# Substitutions in a nanobody against ribosomal protein uL23

The target is the bacterial large ribosomal subunit protein uL23.

Target sequence: MRPVHEIIHRAVVTEKSVMERAHSRYAFEVASDASKPVIRQAVEDFFKVNVVSVRTIKVPEKKRRFGRYPGKKPVWKKAIVTLKEGQKIEMLEAE

Starting nanobody, numbered sequentially along its chain: EVQLVESGGGVVQPGGSLRLSCAASGFTYSLSWSYWYRQAAGIERELIASITSGGNTFYVDSVKGRFTISRDNSENTMYLQMNSLRAEDTGLYYCARRPFPVGPDGRREEYWGQGTLVTVSS

Computed backbone of the complex, before any changes:
Amino acid sequence: MRPVHEIIHRAVVTEKSVMERAHSRYAFEVASDASKPVIRQAVEDFFKVNVVSVRTIKVPEKKRRFGRYPGKKPVWKKAIVTLKEGQKIEMLEAE
Amino acid sequence: EVQLVESGGGVVQPGGSLRLSCAASGFTYSLSWSYWYRQAAGIERELIASITSGGNTFYVDSVKGRFTISRDNSENTMYLQMNSLRAEDTGLYYCARRPFPVGPDGRREEYWGQGTLVTVSS
Repeated sequence: MRPVHEIIHRAVVTEKSVMERAHSRYAFEVASDASKPVIRQAVEDFFKVNVVSVRTIKVPEKKRRFGRYPGKKPVWKKAIVTLKEGQKIEMLEAE
Repeated sequence: EVQLVESGGGVVQPGGSLRLSCAASGFTYSLSWSYWYRQAAGIERELIASITSGGNTFYVDSVKGRFTISRDNSENTMYLQMNSLRAEDTGLYYCARRPFPVGPDGRREEYWGQGTLVTVSS
């Protein structure tokens, strides 16, 4: 069993991801080795919600930046979770 | 500013119990992870237990069934109940908290206490 913080790294906040919250979809950066069932359980446990689906995407390293610092963001895994209809993660919306 | 202060450490016989406390001030985040770490002499600090703002707990195998992490309803103080203590539990115990990162510029900031010493000896 792994701690939740090793599975869910951060909430993704982009204009698109914020608009998707109106459709009960939330985006997170997750561990690259986390499977969909592991992600679902971690989200349900941490936020006390019901997750009906999980979609994962590998996000490529951004290539358009020249002169970026060492320690640039590498390829990372994004999870898009869909909550049971009517559920929200209100604490993320306050942020 | 965020400050964490541990208390409750001391000397105890094998098989005994201690309750550690970690009082937080200035920590106002609603979503967070809270941790207990320990450090024995000459060894790197190790995570032993964690609790999320939602109440989900985690324990490493060496303490599972003996230690219980909890927090009060205000989320300003967390506890580690340590039962059935053994000599190998001797070490400096740290609490730590991390707000859940939100957004692309978020960093994984951790706030640490100074530690409270636990000695298990006959």

All structures and effects described here are computed predictions, not measurements, and real binding may differ.

## 1. Position 33

Phenylalanine in place of Trp33, in the binder's CDR1, is predicted to stabilize the complex greatly. Tryptophan lies against target His5 and Phe46; phenylalanine keeps both and adds Val4, suggesting that the smaller ring fits more snugly. This mutant becomes the reference, the design on which further substitutions are made and judged.

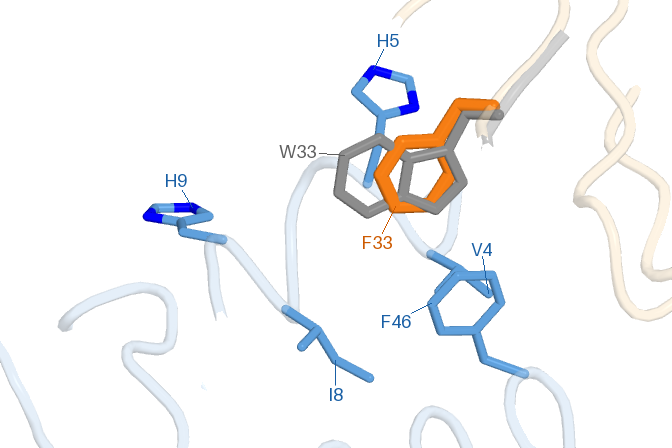
Phenylalanine (orange) in place of Trp33 (gray), with target Val4, His5 and Phe46 (blue). These views use one predicted model apiece and draw its polar contacts as dashes; the description keeps to bonds found in a majority of the models.

## 2. Positions 103 and 104

Phenylalanine in place of Gly103 and aspartate in place of Pro104, both in CDR3, are together strongly disfavored by the calculation. In the reference, the glycine backbone hydrogen-bonds to target Arg10 and Ala11, while the proline grazes Arg10 and Val13. The mutant cannot be placed reliably, and either substitution could be responsible.

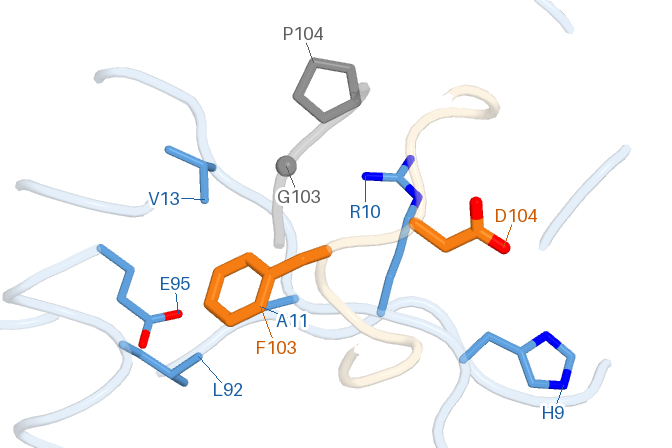
Phe103 and Asp104 superimposed on the reference pose, near target Arg10, Ala11 and Val13.

## 3. Position 98

Serine in place of Arg98, in CDR3, is predicted to be very harmful. The arginine only brushes target His5, yet without it no dependable binding mode emerges. So slight a contact does not explain the loss.

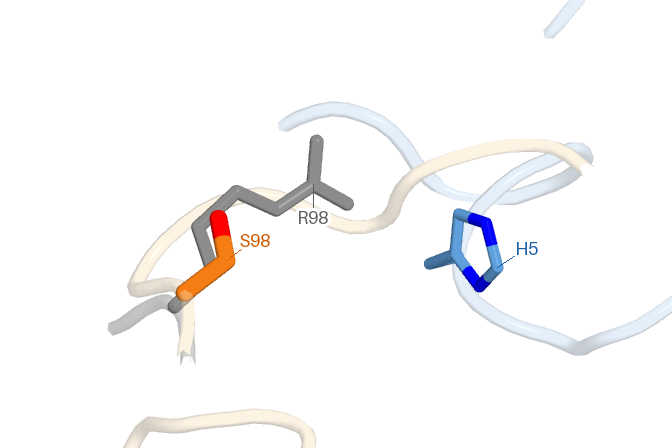
Serine in place of Arg98, overlaid on the reference pose beside target His5.

## 4. Positions 53 and 100

Phenylalanine in place of Ser53 (CDR2), with valine in place of Phe100 (CDR3), is computed to be highly unfavorable. Ser53 hardly reaches target Phe46, whereas Phe100 nestles among target Ile8, Arg10, Ala11, Phe28, Phe46, Phe47 and Leu92. The mutant has no clear placement. Underfilling this largely hydrophobic pocket is a plausible cause, though the two effects are not separated.

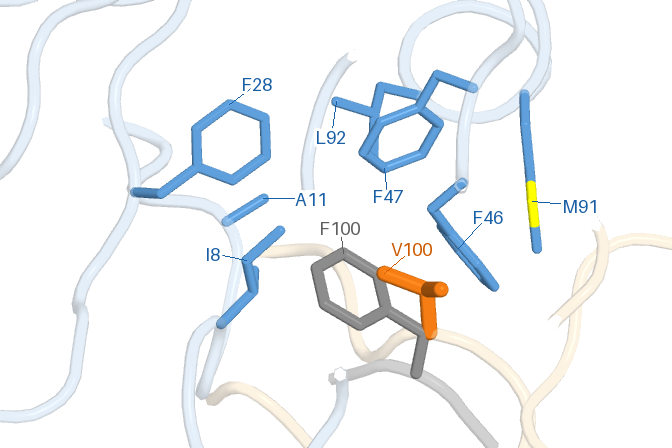
Valine in place of Phe100, with target Ile8, Phe28, Phe46 and Phe47.

## 5. Position 54

Proline in place of Gly54, in CDR2, is predicted to destabilize the complex. A backbone hydrogen bond to target Lys48 gives way to packing against Phe46 and Lys48, and binder Leu31 loses target Leu92. Proline's constrained backbone may suit this loop poorly.

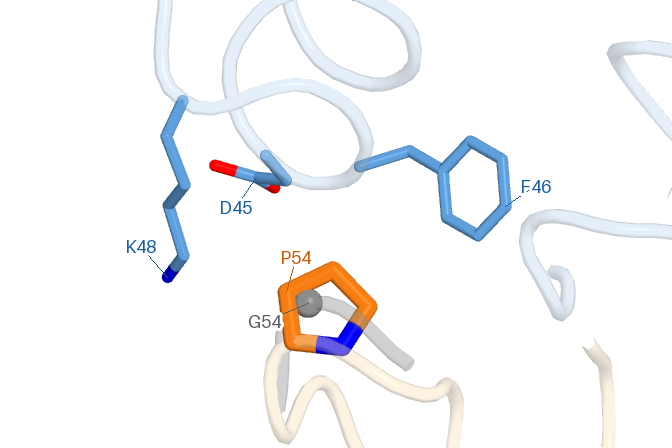
Proline in place of Gly54, with target Asp45, Phe46 and Lys48.

## 6. Position 33

The calculation strongly disfavors tyrosine in place of Phe33. Phenylalanine rests on target Val4, His5 and Phe46, but an added hydroxyl leaves the docking uncertain. Since tryptophan also trails phenylalanine, the site seems to prefer a compact ring without polar groups.

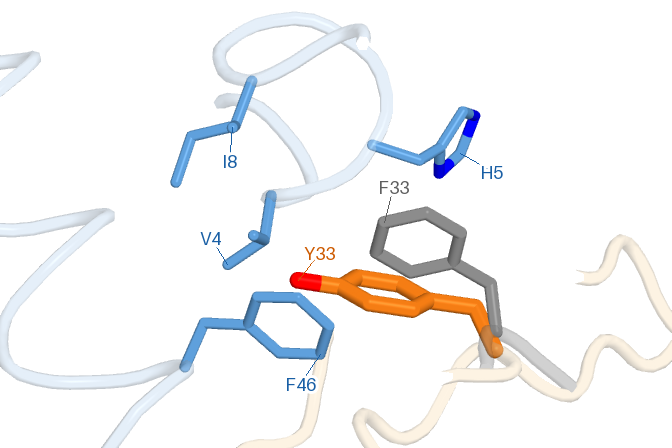
Tyrosine in place of Phe33, overlaid on the reference pose near target Val4, His5 and Phe46.

## 7. Positions 30 and 102

Arginine in place of Ser30 (CDR1), with isoleucine in place of Val102 (CDR3), is predicted to be helpful. Arginine keeps serine's contact with target Met91 and adds a salt bridge to Glu95. Isoleucine keeps valine's contact with target Ala11 and extends to Leu92. The gain could come from either, and both are carried into the new reference.

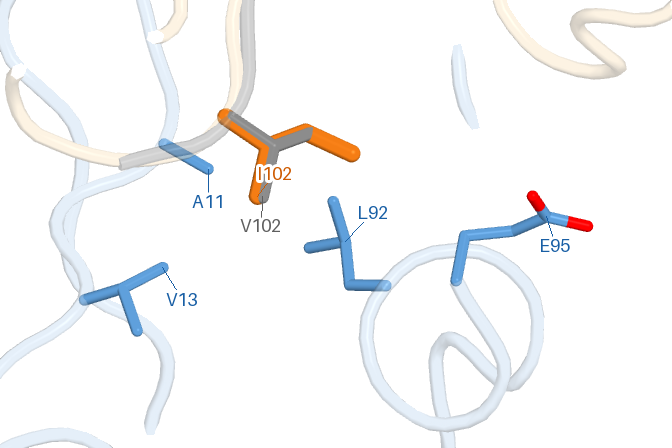
Isoleucine in place of Val102, with target Ala11 and Leu92.

## 8. Position 100

Glutamine in place of Phe100 is predicted to destabilize the complex severely. The ring that sits among target Ile8, Phe28, Phe46 and Phe47 is gone, and no trustworthy pose remains. A polar amide is probably a poor match for these nonpolar neighbors.

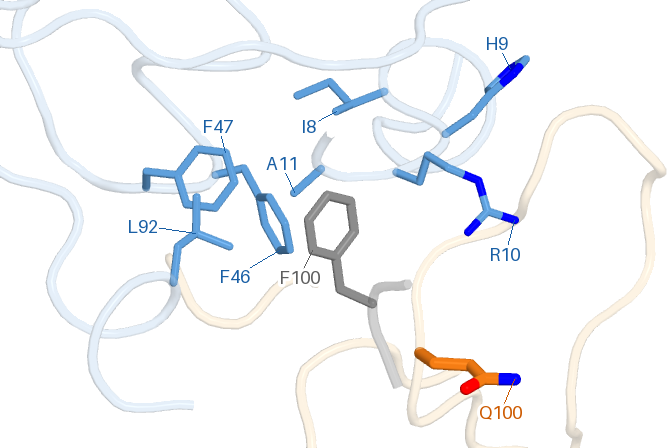
Glutamine in place of Phe100, superimposed on the reference pose near target Ile8, Phe46 and Phe47.

## 9. Position 32

Proline in place of Ser32, in CDR1, is computed to be very unfavorable. Serine scarcely meets target Phe46, while proline presses against Phe46 and Met91, and binder Phe100 also gains Met91. However, binder Arg30 loses target Met91, and binder Leu31 loses target Phe46 and Phe47. Proline appears to make its contacts at its neighbors' expense.

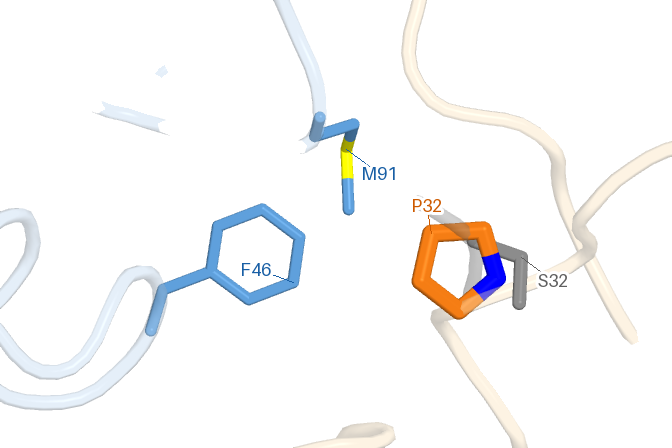
Proline in place of Ser32, with target Phe46 and Met91.

## 10. Position 56

Alanine in place of Asn56, in CDR2, is favored by the calculation. Asparagine touches target Val4 and Asp45, and alanine retains only Asp45. The contacts do not account for the gain, although a small side chain may be easier to accommodate. This mutant is now the reference.

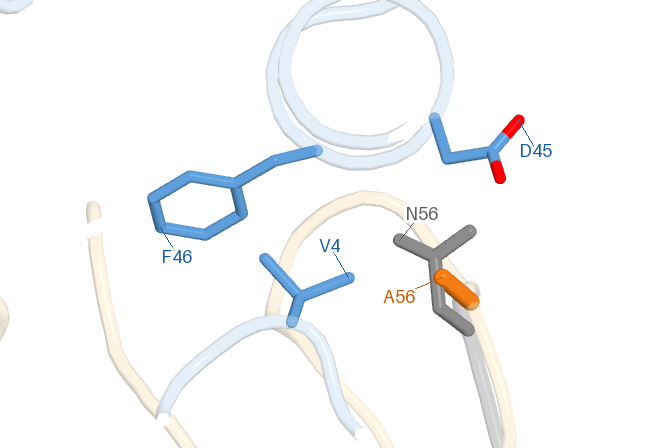
Alanine in place of Asn56, with target Val4 and Asp45.

## 11. Position 100

Methionine in place of Phe100 is predicted to be very harmful. It holds on to target Ile8 and Phe46 but gives up Arg10, Ala11, Phe28 and Phe47. Hydrophobicity alone seems insufficient: a flexible chain does not reproduce the broad face of a ring.

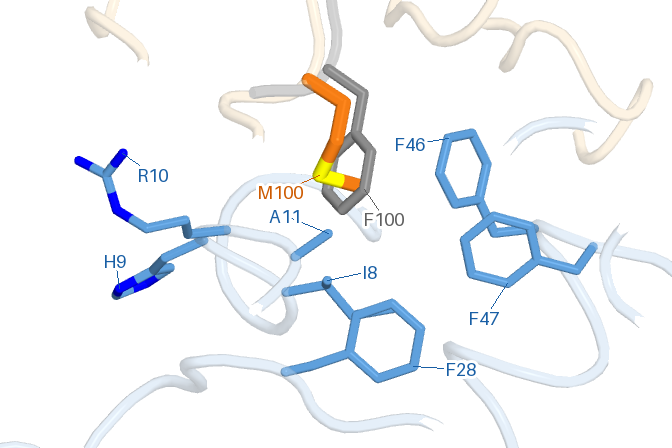
Methionine in place of Phe100, with target Ile8, Phe28, Phe46 and Phe47.

## 12. Position 31

Isoleucine in place of Leu31, in CDR1, is computed to be unfavorable. Both isomers contact target Phe46, Phe47, Met91 and Leu92. Elsewhere, binder Arg30 loses target Met91, binder Phe100 loses target Phe47, and binder Arg108 approaches the similarly charged target Arg10. Branching nearer the backbone may disturb the surrounding fit.

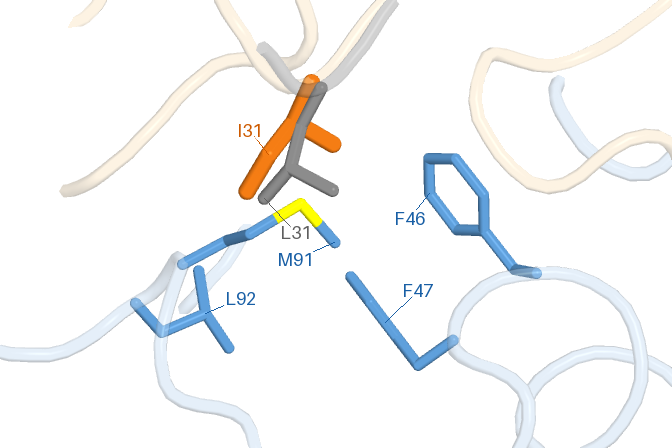
Isoleucine in place of Leu31, with target Phe46, Phe47, Met91 and Leu92.

## 13. Position 98

The calculation disfavors lysine in place of Arg98. The faint contact with target His5 lapses, although binder Phe58 gains target Met1. As serine also fares poorly, arginine may support the binder's own structure in a way that charge alone cannot.

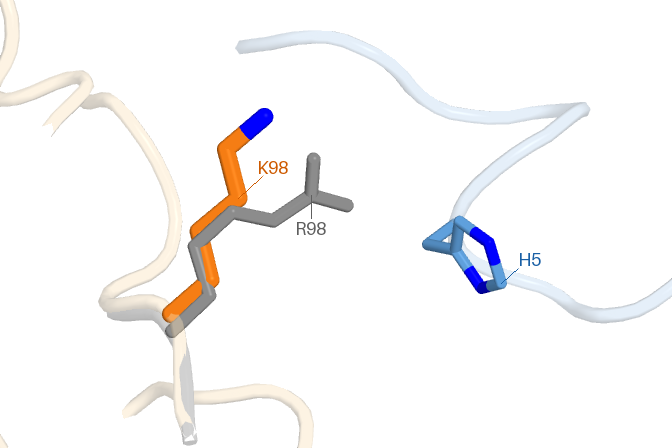
Lysine in place of Arg98, with target His5.

## 14. Position 52

Phenylalanine in place of Thr52, in CDR2, is predicted to destabilize the complex greatly. Threonine fits against target Val4 and Phe46; the ring keeps only Phe46, and binder Arg30 loses target Met91. The space is probably too tight for so large a side chain.

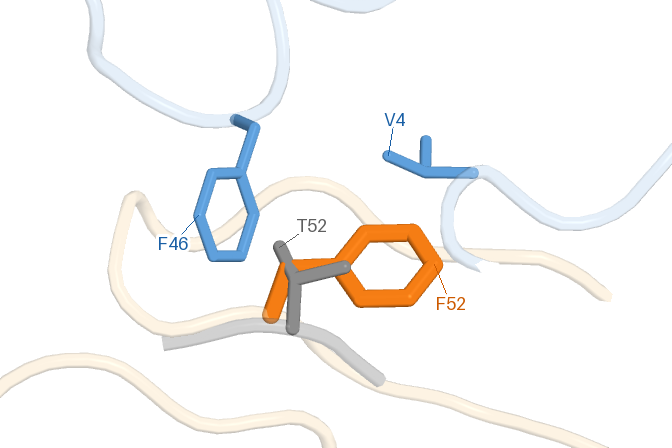
Phenylalanine in place of Thr52, with target Val4 and Phe46.

## 15. Positions 53 and 98

Threonine in place of Ser53, combined with lysine in place of Arg98, is predicted to be harmful. Threonine, like serine, merely skims target Phe46, and lysine again loses the light contact with target His5. Lysine is disfavored on its own, and threonine evidently does not rescue it.

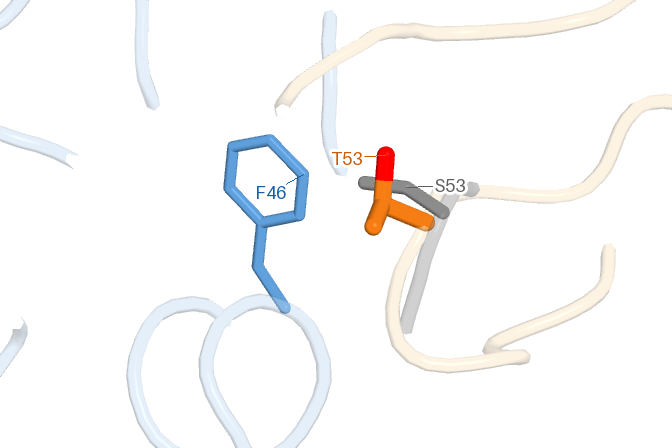
Threonine in place of Ser53, with target Phe46.

## 16. Positions 100 and 106

Tyrosine in place of Phe100 and glutamate in place of Gly106, both in CDR3, are together computed to be highly unfavorable. In the reference, Phe100 fills the hydrophobic pocket and the Gly106 backbone hydrogen-bonds to target Arg10. The mutant finds no convincing orientation, perhaps because of a buried hydroxyl, a less flexible loop, or both.

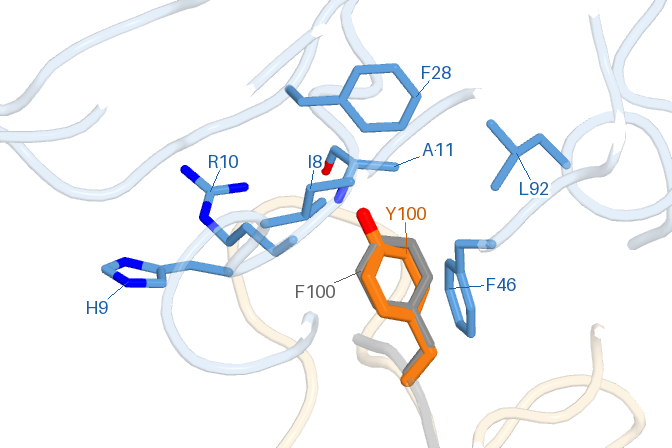
Tyrosine in place of Phe100, with target Ile8, Arg10, Phe28 and Phe46.

## 17. Position 56

Arginine in place of Ala56 is strongly disfavored by the calculation. It keeps alanine's contact with target Asp45 and adds a salt bridge there, while binder Tyr35 gains a hydrogen bond to target His5 and binder Phe58 reaches target Met1. These gains leave the outcome unexplained, but alanine's lead over both asparagine and arginine suggests that small size matters.

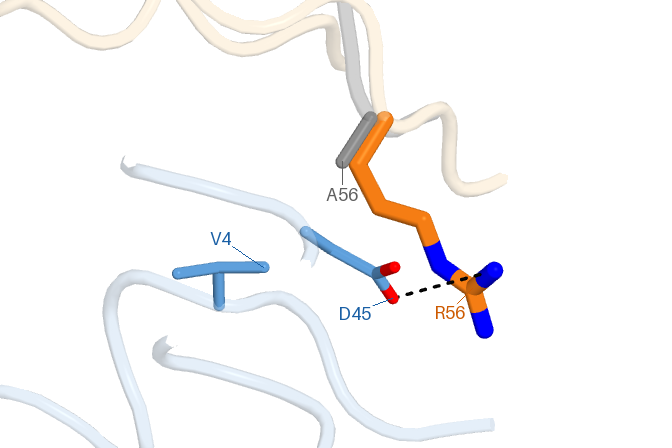
Arginine in place of Ala56, with target Val4 and Asp45.

## 18. Position 35

Threonine in place of Tyr35, in CDR1, is predicted to be very harmful. Tyrosine leans on target His5, which the shorter threonine hardly reaches, and the binder shifts on the target. The ring may help to set its orientation.

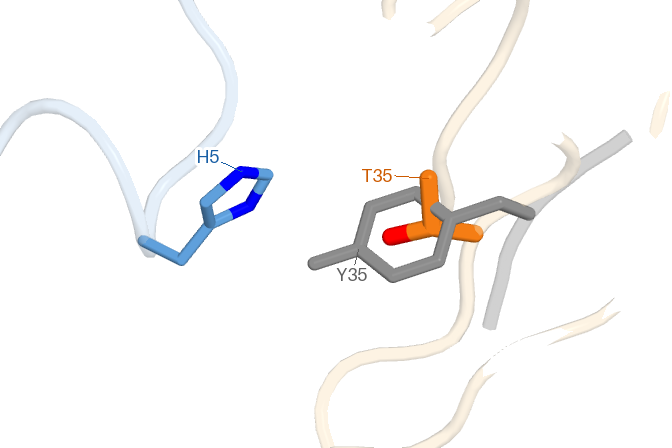
Threonine in place of Tyr35, with target His5.

## 19. Position 103

Tyrosine in place of Gly103 is predicted to destabilize the complex severely. Backbone hydrogen bonds to target Arg10 and Ala11 are exchanged for glancing contacts with Arg10, Val13 and Glu95, and binder Ile102 loses target Ala11. A bulky side chain probably keeps the two backbones apart, consistent with the earlier mutant carrying phenylalanine here.

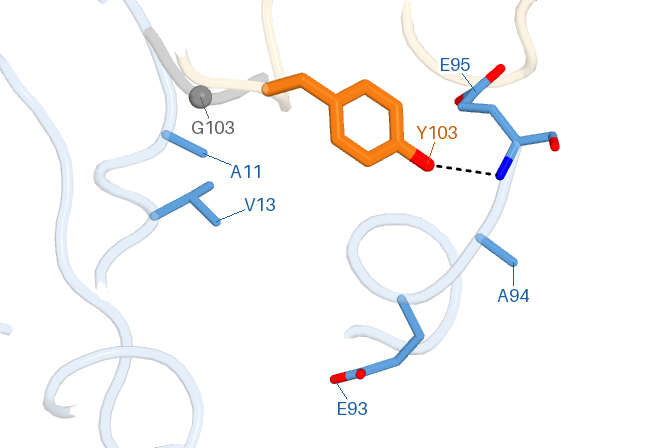
Tyrosine in place of Gly103, with target Ala11, Val13 and Glu95.

## What the predictions favor against uL23

The best design is mutant 10, which carries Arg30, Phe33, Ala56 and Ile102. It is computed to be far more favorable than the start, and its interface is predicted with confidence.

Final sequence: EVQLVESGGGVVQPGGSLRLSCAASGFTYRLSFSYWYRQAAGIERELIASITSGGATFYVDSVKGRFTISRDNSENTMYLQMNSLRAEDTGLYYCARRPFPIGPDGRREEYWGQGTLVTVSS

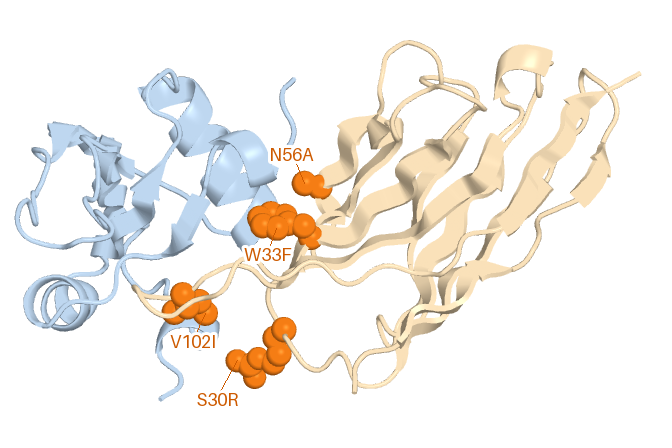
The final complex, with the target pale blue, the binder pale orange and the side chains that differ from the start as orange spheres.

In CDR3, the predictions favor phenylalanine at position 100, filling the pocket around target Ile8, Phe28, Phe46 and Phe47; glutamine and methionine are poor replacements. The backbones of binder Pro101, Gly103 and Gly106 supply hydrogen bonds to target Arg10 or Ala11, and position 103 is best left as glycine.

In CDR1, they favor leucine at 31 against target Phe46, Phe47, Met91 and Leu92, phenylalanine at 33 against target Val4, His5 and Phe46, and tyrosine at 35 beside target His5. Binder Arg30 and Ile102 are favored as a pair, although the salt bridge to target Glu95 is absent from the final model.

In CDR2, they favor small residues: threonine at 52, glycine at 54 and alanine at 56.

The calculations argue against bulk at binder positions 52, 56 and 103, proline at 32 or 54, and replacing Arg98 despite its slight contact. Added contacts, even a salt bridge, do not by themselves make a mutant more favorable.